Antibody Fv designs against a Bacillales ASCH/PUA domain-containing protein

The starting design is an antibody Fv that sits across several strands and adjoining loops of its target, an ASCH/PUA domain-containing protein from Bacillales. All structures and binding effects here are computed, not measured. Numbering is sequential along each chain and follows no antibody scheme.

Target: MSNQKHELKILPEYFQAVWDRTKTFEIRKNDRSFSVGDTLVLKEWTASEGYTGSAIVLNVTYLFDDLAFLKEGYVILGLSDYISREGLGDEN

Starting design: VH: QVQLKESGPGLVAPSQSLSITCTVSGFSLTSYKVHWVRQPPGKGLEWLGVIWLRGKKYYNSALMSRLSINRDNSKSQVFLKLNSLQTDDTAIYYCARGSGDVPIFFAYWGQGTLVTVSA VL: DIQMTQSPASLSASVGETVTITCRASENIRQNLAWYQHKQGKSPQLLVYNAVWLAEGVPSRFSGSGSGTQFSLKINSLQPEDFGSYYCQHSEDGTTTFGGGTKLEIK

Folding the sequences together gives this model.
């Protein structure tokens, strides 16, 4: 099993959904050679202001790459529950 | 190469203010949080506070009435100020940063600077 | 506020022995915990993050374990360079807490 670590940008809407566990997957261009067991560091980011400093760390639990259903070069990554995370959203 | 270096006054009298500068290189302060940590002689590590990428600050609640953190992004400097010094503020003061794959924990540390608070 | 209780406060051991240092969190922190080594005259060094993962360059004789509220740092086959102080750390929502530390001395 691979255990590579990948830093990925994620927009605030999707970051919050992963944080809340309403989104348990990511769709990504497979430019990183993702594998089950890899670690994702999802770093909240916007095009206008860059990184916010918030992050979620979790594992890839499943990889789906069937071209019958996906645009060439893309994969769906199933996500574990978070291992660790840090954000500002709960500070109010 | 990521580096952090603390610069402080060495010796300061009680009731006065402490100012320490953390000068960073190899990264932008707009891309990483910078934390402050101290260690009093014979005691453990004590977290003081943090300044986030966009300037938001959090402080140790026990010290927040006396503590402020500021920065100058163009000079790559983070500043720690601690007012109304007491002798138990004597400590080695460190600044620290996470890394890309260890964003929550402190992968990089400065060498530390000793500040002694004594009459 | 989450409190980190570290034990023992001090520990004497011989080179070649195996030691275990523990850290307990006052509430469930999952794996949001790190371990540091701090030798006199040097900066702290990250050993273990996310409770169980070795930091880059750390010898494999170090291992972390635990989740939730109970955590351990194990050092197999102690070497002379392993003597010093060890700290656990929890960080969440902009704040950070260290354990009280463990001083590891040569017997």
């Amino acid at each position: 099993m691979s255990n590579q670590k990948h830093e990925l940008k994620i927009l605030p809407e999707y970051f919050q959904a992963v944080w809340d566990r309403t989104k348990t997957f990511e769709i990504r261009k497979n430019d990183r050679s993702f594998s089950v067991g890899d670690t994702l560091v999802l770093k909240e980011w916007t095009a206008s202001e860059g990184y916010t400093g918030s992050a979620i760390v979790l594992n890839v639990t499943y990889l789906f790459d069937d071209l019958a259903f996906l645009k060439e070069g893309y994969v769906i990554l199933g996500l574990s529950d978070y291992i660790s995370r840090e954000g500002l959203g709960d500070e109010n | 190469q990521v580096q952090l270096k603390e610069s402080g006054p060495g010796l300061v009298a009680p009731s006065q203010s402490l100012s320490i500068t953390c000068t960073v290189s190899g990264f932008s302060l707009t891309s990483y949080k910078v934390h402050w940590v101290r260690q009093p002689p014979g005691k453990g590590l004590e977290w003081l506070g943090v300044i986030w990428l966009r300037g938001k600050k959090y402080y140790n609640s026990a010290l927040m009435s006396r503590l402020s953190i500021n920065r100058d992004n163009s000079k790559s400097q983070v500043f720690l100020k601690l007012n109304s010094l007491q002798t138990d503020d004597t400590a080695i003061y460190y600044c620290a940063r996470g890394s890309g794959d260890v964003p929550i924990f402190f992968a990089y540390w400065g060498q530390g600077t000793l500040v002694t608070v004594s009459a | 506020d989450i409190q980190m209780t570290q034990s023992p406060a001090s520990l004497s051991a011989s080179v070649g022995e195996t030691v275990t240092i523990t850290c307990r969190a006052s509430e469930n922190i999952r794996q949001n915990l790190a371990w540091y080594q701090h030798k006199q005259g040097k900066s702290p060094q990250l050993l273990v993050y996310n409770a169980v993962w070795l930091a880059e360059g750390v010898p494999s004789r170090f291992s972390g374990s635990g989740s939730g509220t109970q955590f351990s740092l194990k050092i197999n086959s102690l070497q002379p360079e392993d003597f010093g102080s060890y700290y656990c750390q929890h960080s969440e929502d902009g704040t950070t807490t260290f354990g009280g530390g463990t001083k590891l001395e040569i017997k």

Heavy-chain CDR-H2 lies along target E49 to G53 and reaches E86 to L88, while CDR-H3 crosses the strands around target E7, V41 and S84. Light-chain CDR-L1 meets target D81 to S84, and CDR-L2 extends toward target K5 and T39. Each design is made from, and compared with, the best so far, called the baseline.

The first design combines heavy-chain L53→F and G100→R. L53 rests on target Y51, T52 and G53, while G100 grazes target E7, V41 and K43. In the presence of both swaps, predicted binding appears diminished, and neither is kept. No reliable pose emerges. Either larger side chain may crowd the interface, but their effects cannot be separated.

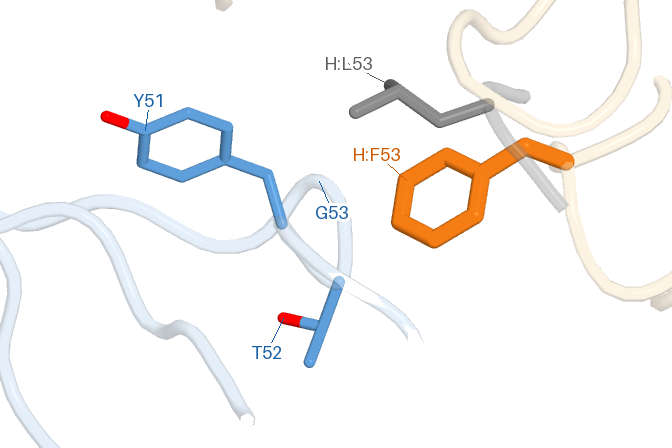
Heavy-chain L53→F beside target Y51, T52 and G53, with the old side chain gray, the new one orange and target residues blue. These views use one predicted model apiece and draw its polar contacts as dashes; the description keeps to bonds found in a majority of the models.

Heavy-chain P103→H replaces a CDR-H3 proline lying against target V41 and A55. The variant's modelled engagement likely remains steady, so proline stays. Histidine makes no lasting contact, heavy-chain I104 leaves target S84 and R85, and light-chain S91 loses its hydrogen bond to target E86. New packing and a hydrogen bond from heavy-chain K33 to the target G53 backbone may compensate.

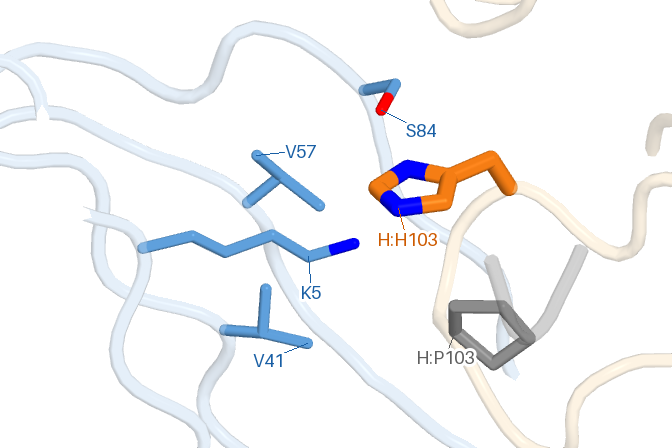
Heavy-chain P103→H near target K5, V41, V57 and S84, with the old binder laid onto the new pose.

Light-chain N50→R changes a CDR-L2 residue that touches target I83 and hydrogen-bonds to S84. The predicted effect on affinity is strongly detrimental, and the swap is dropped. The complex cannot be placed with confidence. A long, charged side chain probably fits poorly where a short amide bonded.

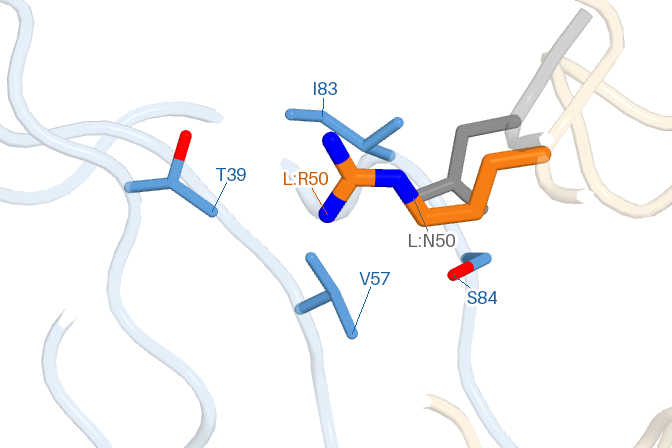
Light-chain N50→R with target T39, V57, I83 and S84.

Light-chain N32→R alters a CDR-L1 residue nestled against target S84. With it in place, computed binding is far weaker than for the baseline, so asparagine stays. There is no dependable pose to inspect, though arginine may simply need more room than this strand allows.

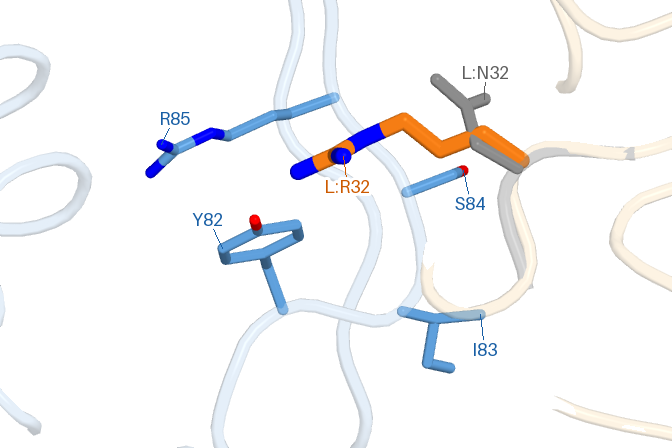
Light-chain N32→R laid onto the earlier design's pose, beside target Y82 to R85.

Light-chain D93, in CDR-L3, brushes target W19, E86 and G87. When it comes to D93→N, predicted binding gets better, and this becomes the baseline. N93 only skims target G87, light-chain W53 leaves target V57, and light-chain S91 loses its bond to target E86. The contacts do not explain the gain, but removing a negative charge near E86 plausibly eases repulsion.

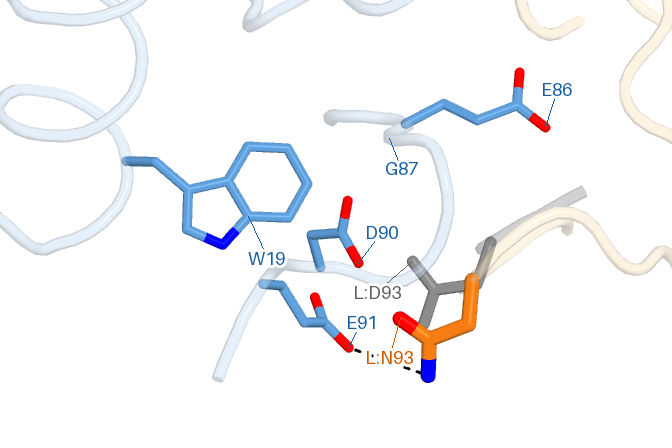
Light-chain D93→N with target W19, E86, G87, D90 and E91.

Light-chain S91→N changes a CDR-L3 residue now only glancing off target R85 and E86. In simulations, the variant binds about as favorably as the baseline and is not adopted. Asparagine makes only marginal contact with E86, so it seems to add nothing.

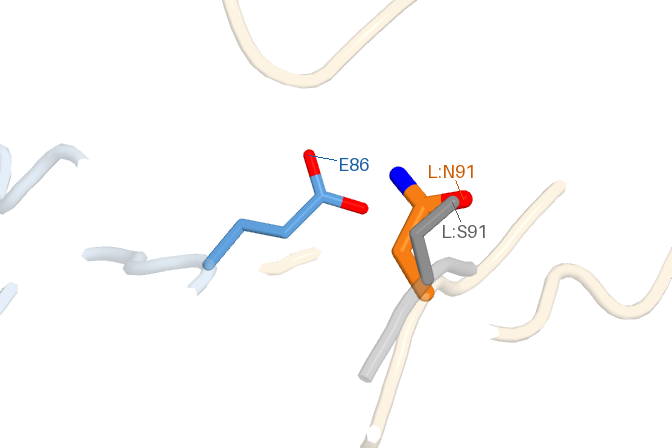
Light-chain S91→N beside target E86.

The next design pairs heavy-chain K56→L with light-chain G94→N. K56, in CDR-H2, leans on target L88, and G94, in CDR-L3, lightly touches target E86 and G87. With these swaps present, predicted binding appears diminished, and both are discarded. L56 still meets L88, N94 grazes target E86 to L88, and light-chain W53 regains target V57. These contacts offer no clear cause, though losing a positive charge near an acidic stretch, or glycine's flexibility, could matter.

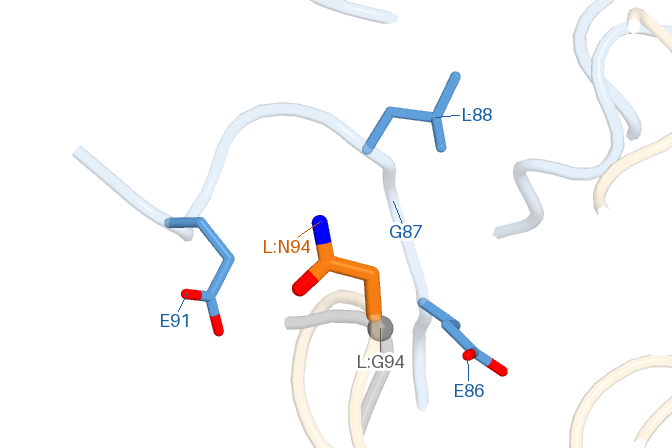
Light-chain G94→N with target E86, G87, L88 and E91.

Light-chain N50→F replaces the amide that hydrogen-bonds to target S84. The variant's modelled engagement likely fades, and N50 stays. The ring lies against target V57 and S84, and light-chain N32 picks up a hydrogen bond to S84. Taken with the arginine result, this suggests that position 50 suits a compact polar group better than extra bulk.

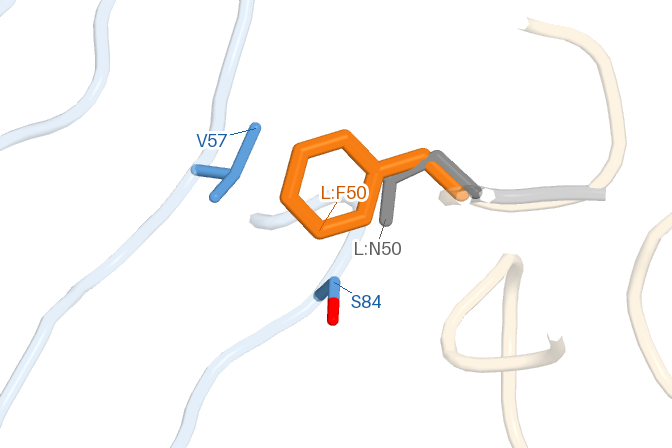
Light-chain N50→F beside target V57 and S84.

Heavy-chain G100→S comes with light-chain W53→F. In the baseline, the G100 backbone hydrogen-bonds to target K43, and W53 covers target K5 and T39. The expected effect on affinity is beneficial, and both swaps join the baseline. Serine keeps the backbone bond and adds side-chain bonds to target E7 and K43, while heavy-chain D101 settles against target K5 and E7. F53 only brushes target N3, T39 and I83. A small hydroxyl bridging opposite charges is a plausible explanation, but neither swap is tested alone.

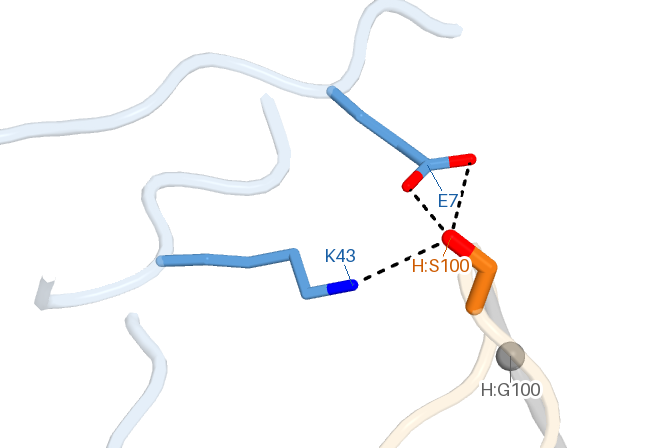
Heavy-chain G100→S with target E7 and K43.

Heavy-chain D101→G removes a CDR-H3 side chain that touches target K5 and E7, forming a salt bridge with K5 while sitting near the like charge of E7. Its backbone also bonds to E7. With glycine in place, predicted binding is far weaker than for the baseline, and the swap is rejected. Only backbone bonds to K5 and E7 hold this position, and heavy-chain S100 loses its side-chain bond to target K43. Lost packing and a looser loop are likely causes.

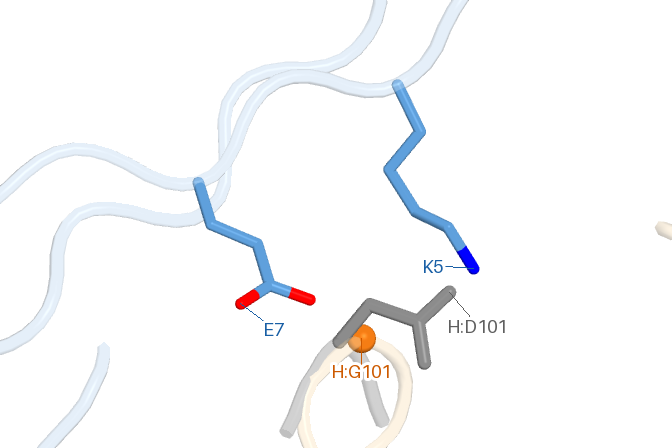
Heavy-chain D101→G beside target K5 and E7.

Heavy-chain L53→P revisits the CDR-H2 leucine on target Y51, T52 and G53. Here computed binding gets better, and proline is carried forward. It keeps T52 and G53 but gives up Y51, while heavy-chain W52 gains target S54 and heavy-chain P103 gains target A55. The compact, rigid ring may hold the loop in a shape that seats well.

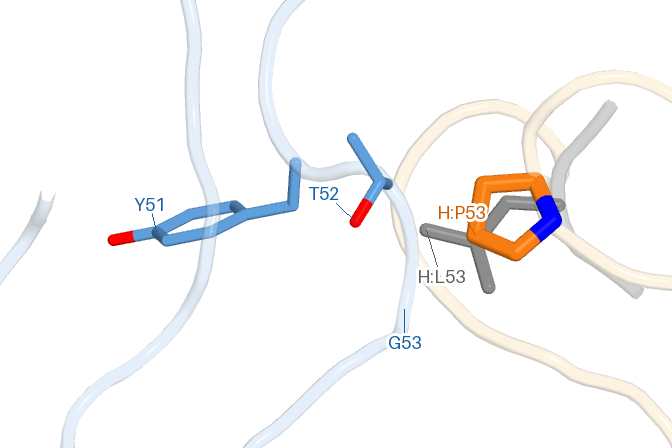
Heavy-chain L53→P with target Y51, T52 and G53.

Heavy-chain T30→V and W52→N are tried together. T30, in CDR-H1, just reaches target Y51, and W52 spreads over target G53, S54 and E86 to L88. In simulations, the variant binds far less favorably than the baseline and is set aside. No trustworthy pose is found. Loss of the broad tryptophan ring is the likelier cause, although the pairing leaves that unproven.

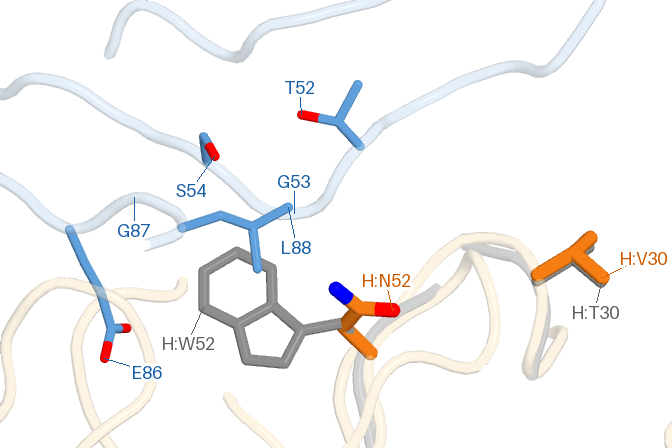
Heavy-chain W52→N and T30→V laid onto the earlier design's pose, with target T52 to S54 and E86 to L88.

Heavy-chain D101→Y replaces the aspartate that pairs with target K5 and lies against E7. In its presence, predicted binding appears diminished, so the baseline stands. Tyrosine rests along target K5, H6 and E7, and heavy-chain Y58 gains a bond to the target L88 backbone. However, the salt bridge and the backbone bond to E7 go, as do side-chain bonds from heavy-chain S100 to target K43 and light-chain Y49 to target K5. The ring probably disturbs this polar network.

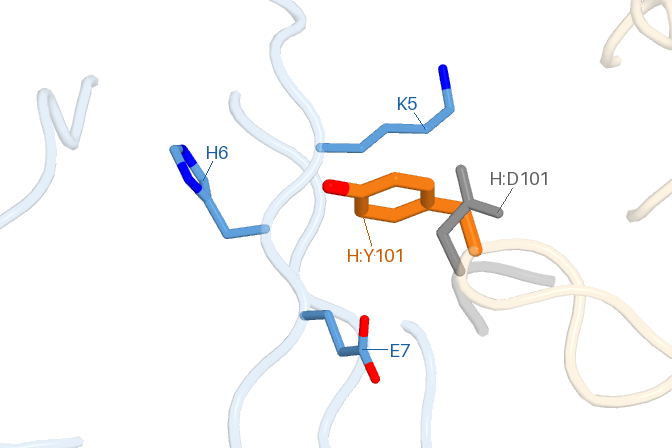
Heavy-chain D101→Y with target K5, H6 and E7.

Heavy-chain D101→S changes the same aspartate by target K5 and E7, alongside light-chain E92→M at a CDR-L3 position with no stable target contact. The variant's modelled engagement likely intensifies, and both swaps are kept. Serine gives up K5 but retains packing and the backbone bond to E7. M92 makes no lasting contact, and light-chain R30 loses a hydrogen bond to target Y82. Unlike glycine and tyrosine, serine leaves the heavy-chain S100 bonds intact, so it may relieve repulsion from E7 without upsetting the loop. Removing the E92 charge could also contribute.

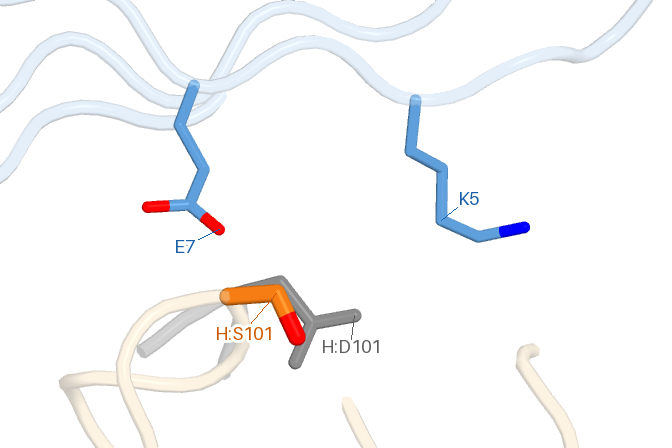
Heavy-chain D101→S beside target K5 and E7.

Heavy-chain R54→K is paired with light-chain R30→D. R54 forms a salt bridge with target E49, bonds to the backbone of E49 to Y51 and touches T52. R30 forms a salt bridge with target D81 and lies on Y82, bonding to its backbone. The predicted effect on affinity is severely detrimental, and neither swap is kept. The pose is too uncertain to read. Lysine probably cannot reproduce arginine's spread of hydrogen bonds, and aspartate would be expected to repel D81, so either or both may be responsible.

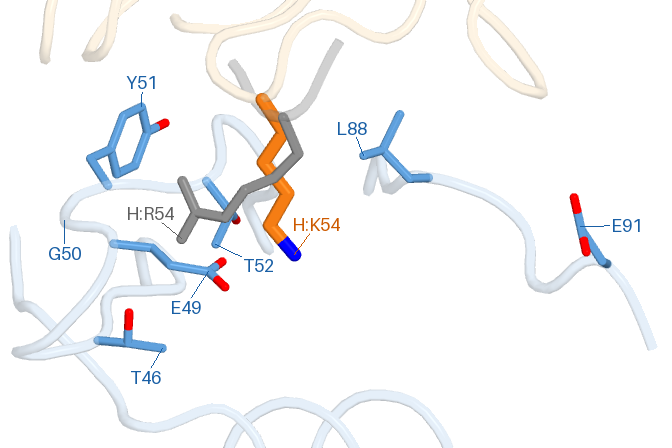
Heavy-chain R54→K with target T46, E49 to T52, L88 and E91.

The best design overall carries heavy-chain L53→P, G100→S and D101→S with light-chain W53→F, E92→M and D93→N. It is predicted to bind far better than the start, and its interface is modelled with confidence.

Final design: VH: QVQLKESGPGLVAPSQSLSITCTVSGFSLTSYKVHWVRQPPGKGLEWLGVIWPRGKKYYNSALMSRLSINRDNSKSQVFLKLNSLQTDDTAIYYCARGSSSVPIFFAYWGQGTLVTVSA VL: DIQMTQSPASLSASVGETVTITCRASENIRQNLAWYQHKQGKSPQLLVYNAVFLAEGVPSRFSGSGSGTQFSLKINSLQPEDFGSYYCQHSMNGTTTFGGGTKLEIK

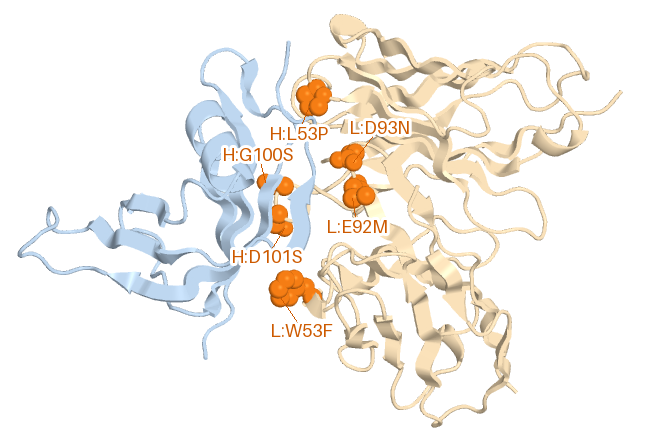
The whole final complex, with the target pale blue, the binder pale orange and side chains that differ from the start shown as orange spheres.

The predictions favor a broad aromatic at heavy-chain 52 over target G53, S54 and E86 to L88, with proline beside it at 53. They also favor arginines at heavy-chain 54 and light-chain 30, which pair with target E49 and D81 and bond to nearby backbone, although the evidence for these and the aromatic comes from paired swaps. Near target E7 and K43, small hydroxyl side chains suit heavy-chain 100 and 101. Heavy-chain P103 and I104 supply nonpolar packing against target V41, A55 and S84 to E86. Compact amides at light-chain 32 and 50 suit target S84, the aromatics at light-chain 49 and 53 end up against target K5, and a neutral residue is preferred at light-chain 93.

The predictions argue against bulky replacements around target S84, glycine or a large ring at heavy-chain 101, and negative charge facing the target's acidic residues.